# Shaping a nanobody against an NTF2 family protein

The target is a nuclear transport factor 2 (NTF2) family protein from a Planococcus bacterium. The site we are looking at combines helix, strands and loops, with many methionines and aromatic residues alongside charged ones.

Target sequence: MAIMKTRDFFEQVNQAFLDNDTSFIKENVTEDVVWTMAGEGVIRGKTAFVEFMEKMGMGDDRDGTLTIDNIITEGPQTAVIGKMTGTMEGTMKTYLYCDIYLLDEQQNGKIKELTSFVTEMKE

Starting nanobody sequence: QVQLVESGGGVVQTGDSLMLSCTVSGHISSKSVMGWFRQTPRKQREFVAAISPDGSLAIYGNSVKGRFTVSRDNAKNMVYLRMNSLKPEDTAVYFCAVNQGLNPFLMSSVAYGYWGQGTQVTVSS

Modelled complex:
Amino acid sequence: MAIMKTRDFFEQVNQAFLDNDTSFIKENVTEDVVWTMAGEGVIRGKTAFVEFMEKMGMGDDRDGTLTIDNIITEGPQTAVIGKMTGTMEGTMKTYLYCDIYLLDEQQNGKIKELTSFVTEMKE
Amino acid sequence: QVQLVESGGGVVQTGDSLMLSCTVSGHISSKSVMGWFRQTPRKQREFVAAISPDGSLAIYGNSVKGRFTVSRDNAKNMVYLRMNSLKPEDTAVYFCAVNQGLNPFLMSSVAYGYWGQGTQVTVSS
């Protein structure tokens, strides 16, 4: 049975991060999910992932965006490339991001791995 | 205007413990995450630890997990880093930093808008 994940799914994941929607995350990640922040560190397991969202996720006073510019799929992996904006010290800042998803076909395409890359756009 | 001042650095021996403090002055959001980073000459800043706004969740870089503990006291506007089982590889300037809502990149220095001047930790063999 083929598992189809489209741009709409990744838009929903991004919206869940913006809204701190832990219910969506609970439904769409595996129990053993691994979230790697490339070059920095790692969050292991659904419990830790959800707790991170609850306690360190984007708050309700955040005015930023998280948009998708491109999606590239190679086999079981999908790279979602886009921009994040946010305000620091009254200044809007923009970051380029790449989130690489590995989906678990055995669990209806739940996210098994997420690797995040980020860099600041200087302007 | 936010100012961060680190203290507690020094020269210690391999295996020792040390506690760093960070005093935060000025107004920061109640949703602010506090982070610790470290830097050696000619290297980019390395993520060490971050602590949630209410102090209930901490995350750690792979090289320090299990040895370092971050905590915060919001009544005193203080953030702490307890460093146990220190190794020569922990020698660095340690920086305290504030993130005011740029998640999910909290392990990256780009997510932090305010930085302290740093405090030197030197671990002798």

Residues are numbered sequentially along each chain, not by an antibody scheme. At the outset, the binder's CDR2 loop rests against target helix residues E51, F52, K55 and M56, while CDR3 reaches across the strands. Every structure and binding outcome here is predicted from modeled complexes, not measured. Each variant is compared with the working design, the best one so far.

## K31S

Binder K31, in CDR1, only grazes target D60. What happens to binding when the binder carries K31S?

Prediction: Binding probably improves. Serine makes no lasting contact with the target, so the contacts do not explain the gain. K31S enters the working design.

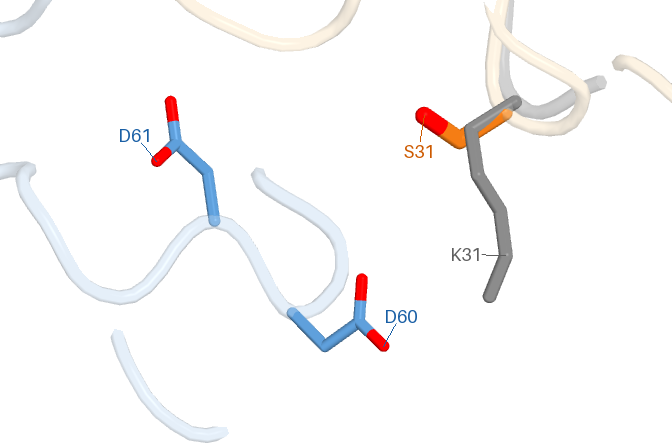
K31S near target D60 and D61, with the old side chain in gray, the new one in orange and target residues in blue. The close-ups each come from a single predicted structure, whose polar contacts are dashed; the text counts only contacts that most of the models share.

## N103H

In the working design, CDR3 residue N103 lies against target M84. Is N103H likely to hurt the interaction?

Prediction: Yes, it likely does. Histidine meets target G57 and M58 instead. Binder P104 trades target M58 for F17, and binder L102 and M107 lose target G86 and E40, respectively. The larger ring may unsettle the loop, and we keep N103.

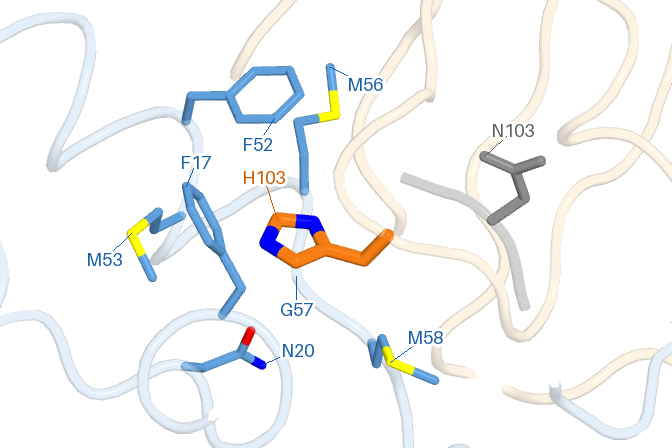
N103H with target F17, G57 and M58.

## F105L

Binder F105, in CDR3, nestles among target M84, Y97, S116 and V118. Is binding diminished in the F105L variant?

Prediction: Yes, it is expected to fall sharply. Leucine retains target M84 and V118 and adds Y95, but misses Y97 and S116. Hydrophobicity alone seems insufficient without the ring's reach and flat face. F105 stays.

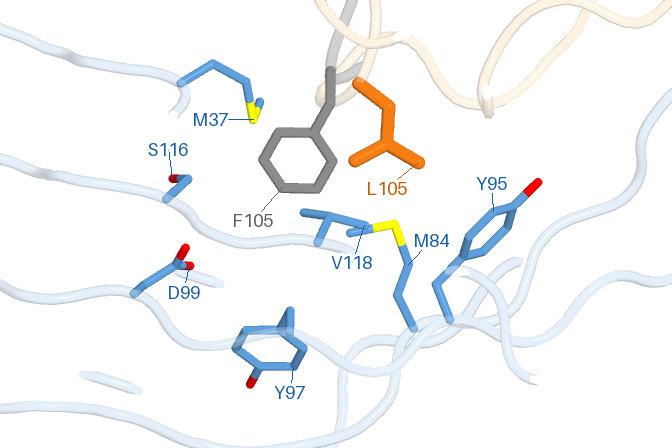
F105L among target M84, Y95, Y97, S116 and V118.

## L106I

Next along CDR3, L106 touches target F52 and M56. Following L106I, how does the binder compare with the working design?

Prediction: It should bind comparably. Isoleucine gives up target M56 but holds F52, which may be enough for a hydrophobic side chain of this size. The mutation is not adopted.

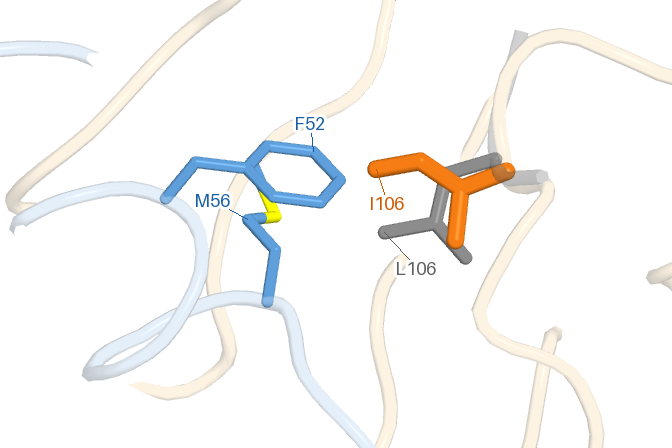
L106I beside target F52 and M56.

## L57A

Binder L57, in CDR2, leans on target E51 and K55. Would L57A strengthen the grip?

Prediction: No, the modeled grip weakens. Alanine touches the same residues but presumably covers less of their carbon chains. Among other shifts, binder S56 loses its hydrogen bond to target K55, while binder F47 gains a backbone hydrogen bond with target E40. We retain L57.

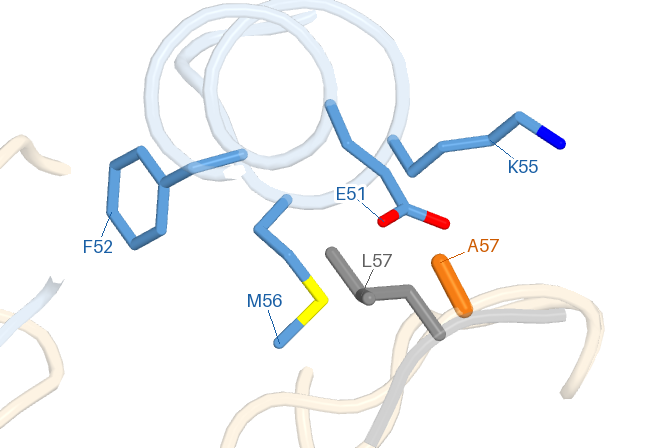
L57A with target E51, F52, K55 and M56.

## L106F

Return to binder L106, against F52 and M56 on the target helix. Does the L106F variant bind less well than the working design?

Prediction: Yes, far less well in the model. Phenylalanine keeps both partners, but binder I59 loses target F52 and binder P104 loses target M58. Since isoleucine is tolerated, the likely problem is bulk that displaces neighbors. L106 remains.

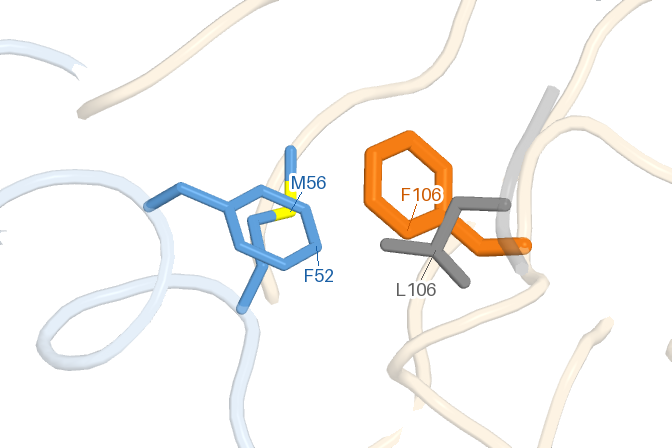
L106F beside target F52 and M56.

## P104R

Binder P104, in CDR3, contacts target M58 and M84. What becomes of binding with P104R?

Prediction: It probably improves. Arginine lies against target F17 and W35 and forms a salt bridge with D99. Binder Q100 gains target M88, although binder L102 loses target G86 and binder F105 loses target Y97. A long chain that passes aromatic rings and ends in a positive charge plausibly suits this spot. P104R joins K31S in the working design.

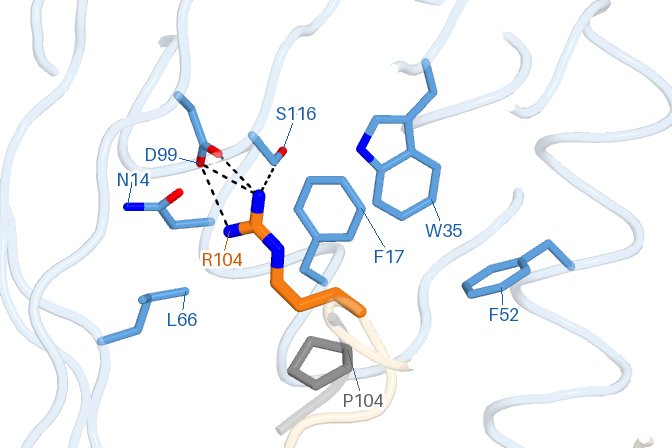
P104R among target N14, F17, W35 and D99.

## M107L

CDR3 residue M107 spans target strand residues M37, E40 and G41. Could you say whether M107L will hurt the interaction?

Prediction: Yes, it likely hurts. Leucine keeps only target M37. Binder F47 also loses its backbone hydrogen bond to target E40, and binder R104 slips off target W35. Methionine's longer, unbranched chain may follow this strand better, and it stays.

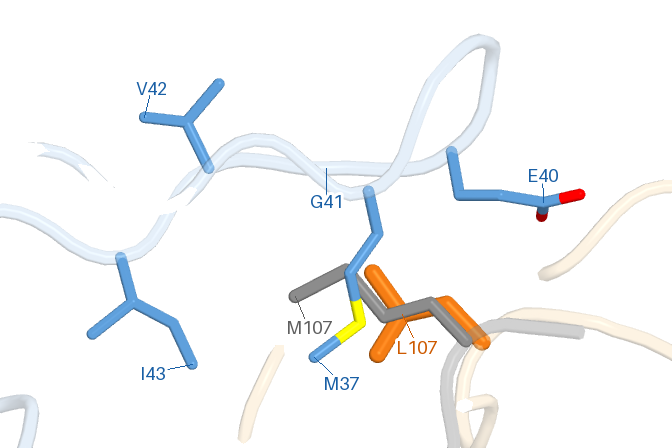
M107L with target M37, E40 and G41.

## L57V

Binder L57 now touches target E51, K55 and M56. Does L57V diminish binding?

Prediction: Yes, computed binding is diminished. Valine holds target E51 and K55 but falls short of M56, while binder M107 picks up target V42 and I43. As with alanine, a shorter side chain seems to cover the helix less well. We keep leucine.

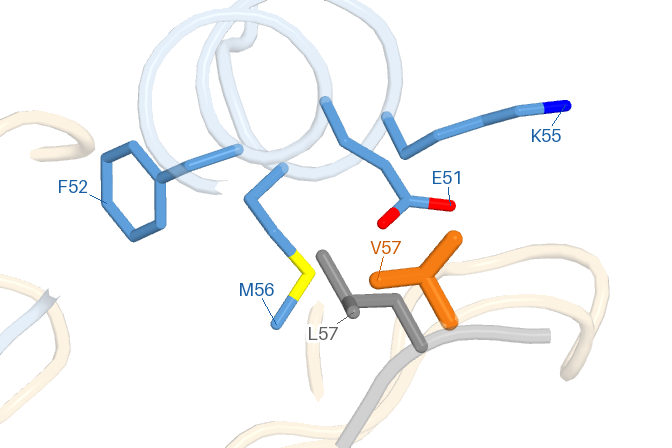
L57V with target E51, K55 and M56.

## L102I

Binder L102, in CDR3, sits against target M84 and Y95. After L102I, how does binding compare with the working design's?

Prediction: It is expected to be comparable. Isoleucine meets the same residues, suggesting that this hydrophobic patch accepts either branching pattern. L102 is retained.

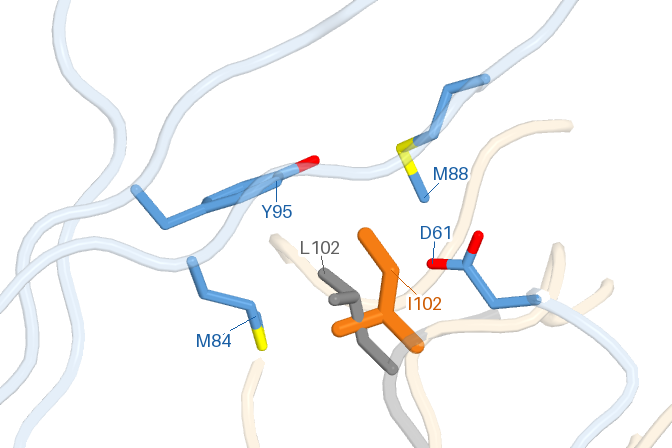
L102I near target M84, M88 and Y95.

## R104Y

Binder R104 rests on target F17 and W35 and pairs with D99. Would R104Y tighten the binder's hold?

Prediction: No, it probably loosens it. Tyrosine keeps target F17 and W35, adds M84 and hydrogen-bonds to D99. That neutral bond is apparently a poor substitute for the salt bridge, even with the added packing. R104 stays.

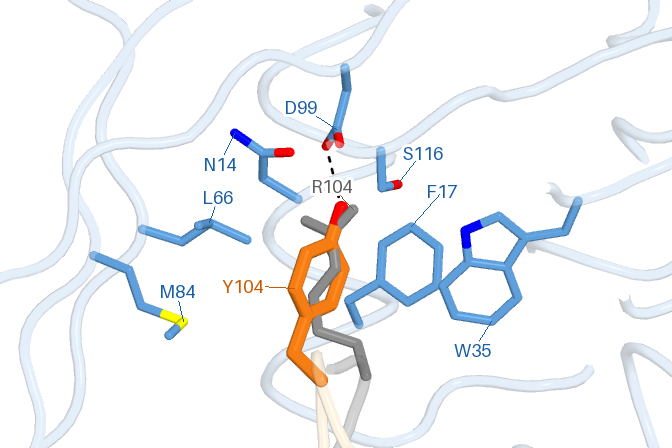
R104Y among target F17, W35, M84 and D99.

## V110I

CDR3 residue V110 covers target Y95 and V118. Does the V110I variant bind less well than the working design?

Prediction: No, it should bind about as well. Isoleucine keeps both partners, so its extra carbon appears to add little. Elsewhere, binder R104 gains target M58 and binder F47 loses its hydrogen bond to target E40. We stay with V110.

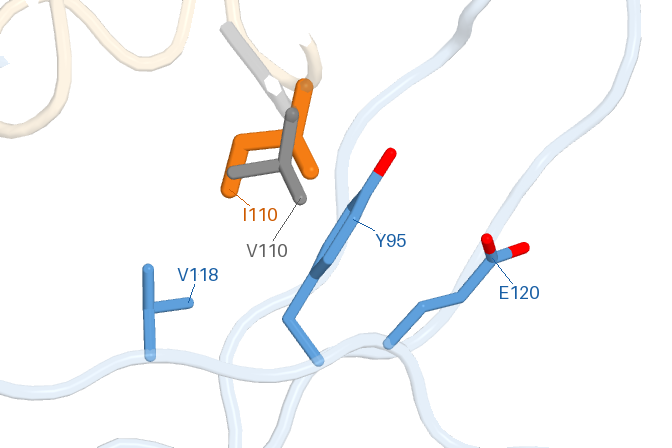
V110I beside target Y95, V118 and E120.

## F105Y

With arginine beside it, binder F105 contacts target M84 and V118. What happens to binding when the binder carries F105Y?

Prediction: Binding probably improves. Tyrosine keeps those contacts, adds target S116 and F117, and hydrogen-bonds to D99. Binder R104 also gains a hydrogen bond to target N14. The hydroxyl likely supplies a polar anchor while preserving the ring's fit. F105Y is carried forward.

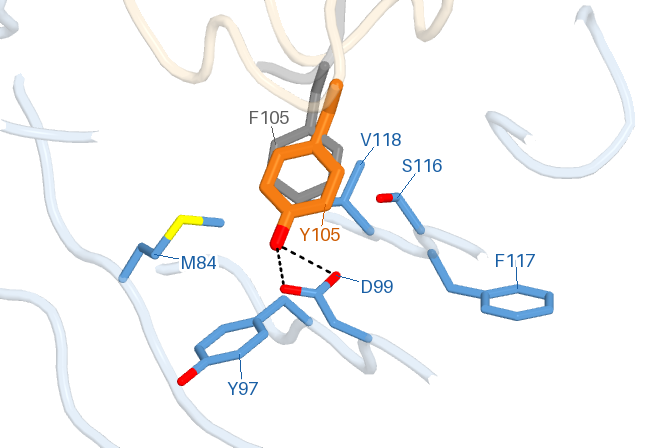
F105Y among target M84, D99, S116, F117 and V118.

## L57V alongside Y105

Back in CDR2, binder L57 still meets target E51, K55 and M56. Is L57V likely to hurt in this new setting?

Prediction: Yes, it likely does. This time valine reaches the same partners, but binder S52 loses target M56 and binder S56 loses its hydrogen bond to target K55. A new salt bridge from binder D54 to target K55 apparently cannot offset a poorer fit of the loop. L57 remains.

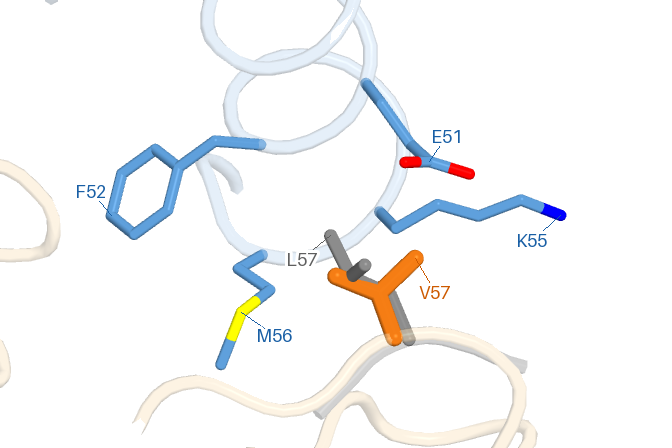
L57V near target E51, F52, K55 and M56.

## Y105M

Binder Y105 touches target M84, S116, F117 and V118 and hydrogen-bonds to D99. Is binding diminished in the Y105M variant?

Prediction: Yes, modeled binding drops steeply. Like leucine earlier, methionine contacts only target M84, Y95 and V118. The bond to target D99 disappears, as do hydrogen bonds from binder N62 and Q100 to the target backbone. Both replacements point to a need for an aromatic ring, and Y105 stays.

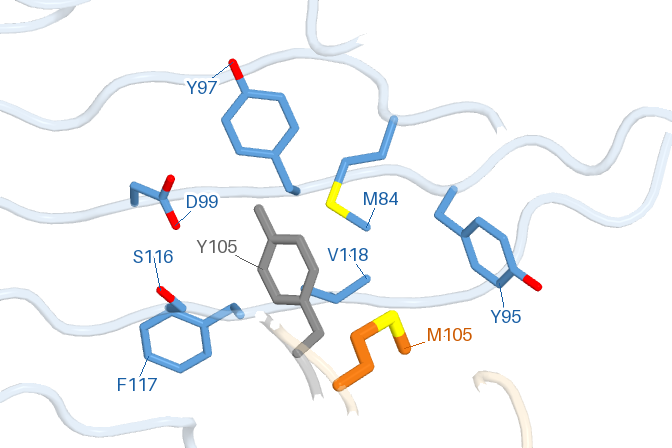
Y105M among target M84, Y95, D99 and V118.

## The final design and what the target wants

The best design carries K31S, P104R and F105Y. It is predicted to bind far better than the starting nanobody, and its interface is modeled with confidence.

Final sequence: QVQLVESGGGVVQTGDSLMLSCTVSGHISSSSVMGWFRQTPRKQREFVAAISPDGSLAIYGNSVKGRFTVSRDNAKNMVYLRMNSLKPEDTAVYFCAVNQGLNRYLMSSVAYGYWGQGTQVTVSS

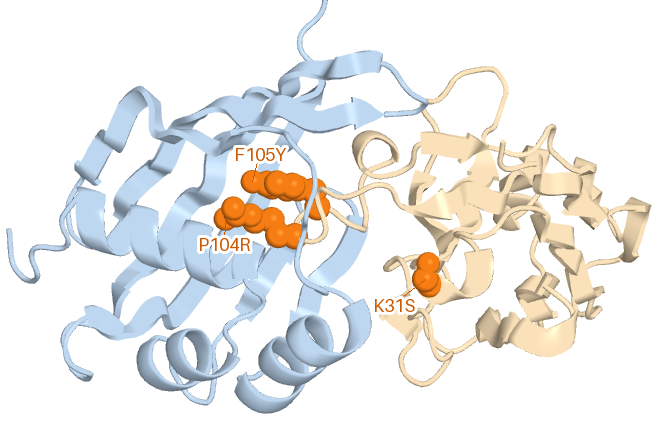
The final complex, with the target in pale blue, the binder in pale orange and the side chains changed by K31S, P104R and F105Y as orange spheres.

The predictions favor a CDR3 that combines hydrophobic packing with polar bonds to target D99. At binder position 104, that means a long, positively charged arginine running past target F17 and W35, in preference to proline or tyrosine. At 105 it means an aromatic ring, best of those tried a tyrosine, with leucine and methionine to be avoided.

Around that pair, the models prefer leucine at binder 57 to cover the target helix, a medium aliphatic residue at 106 against target F52, and methionine at 107 along target M37, E40 and G41. Serine is favored over lysine at binder 31, for unclear reasons, and isoleucine is tolerated without benefit at 102, 106 and 110. The predictions argue against shortening the side chain at 57, placing a branched leucine at 107 and, especially, crowding 106 with phenylalanine.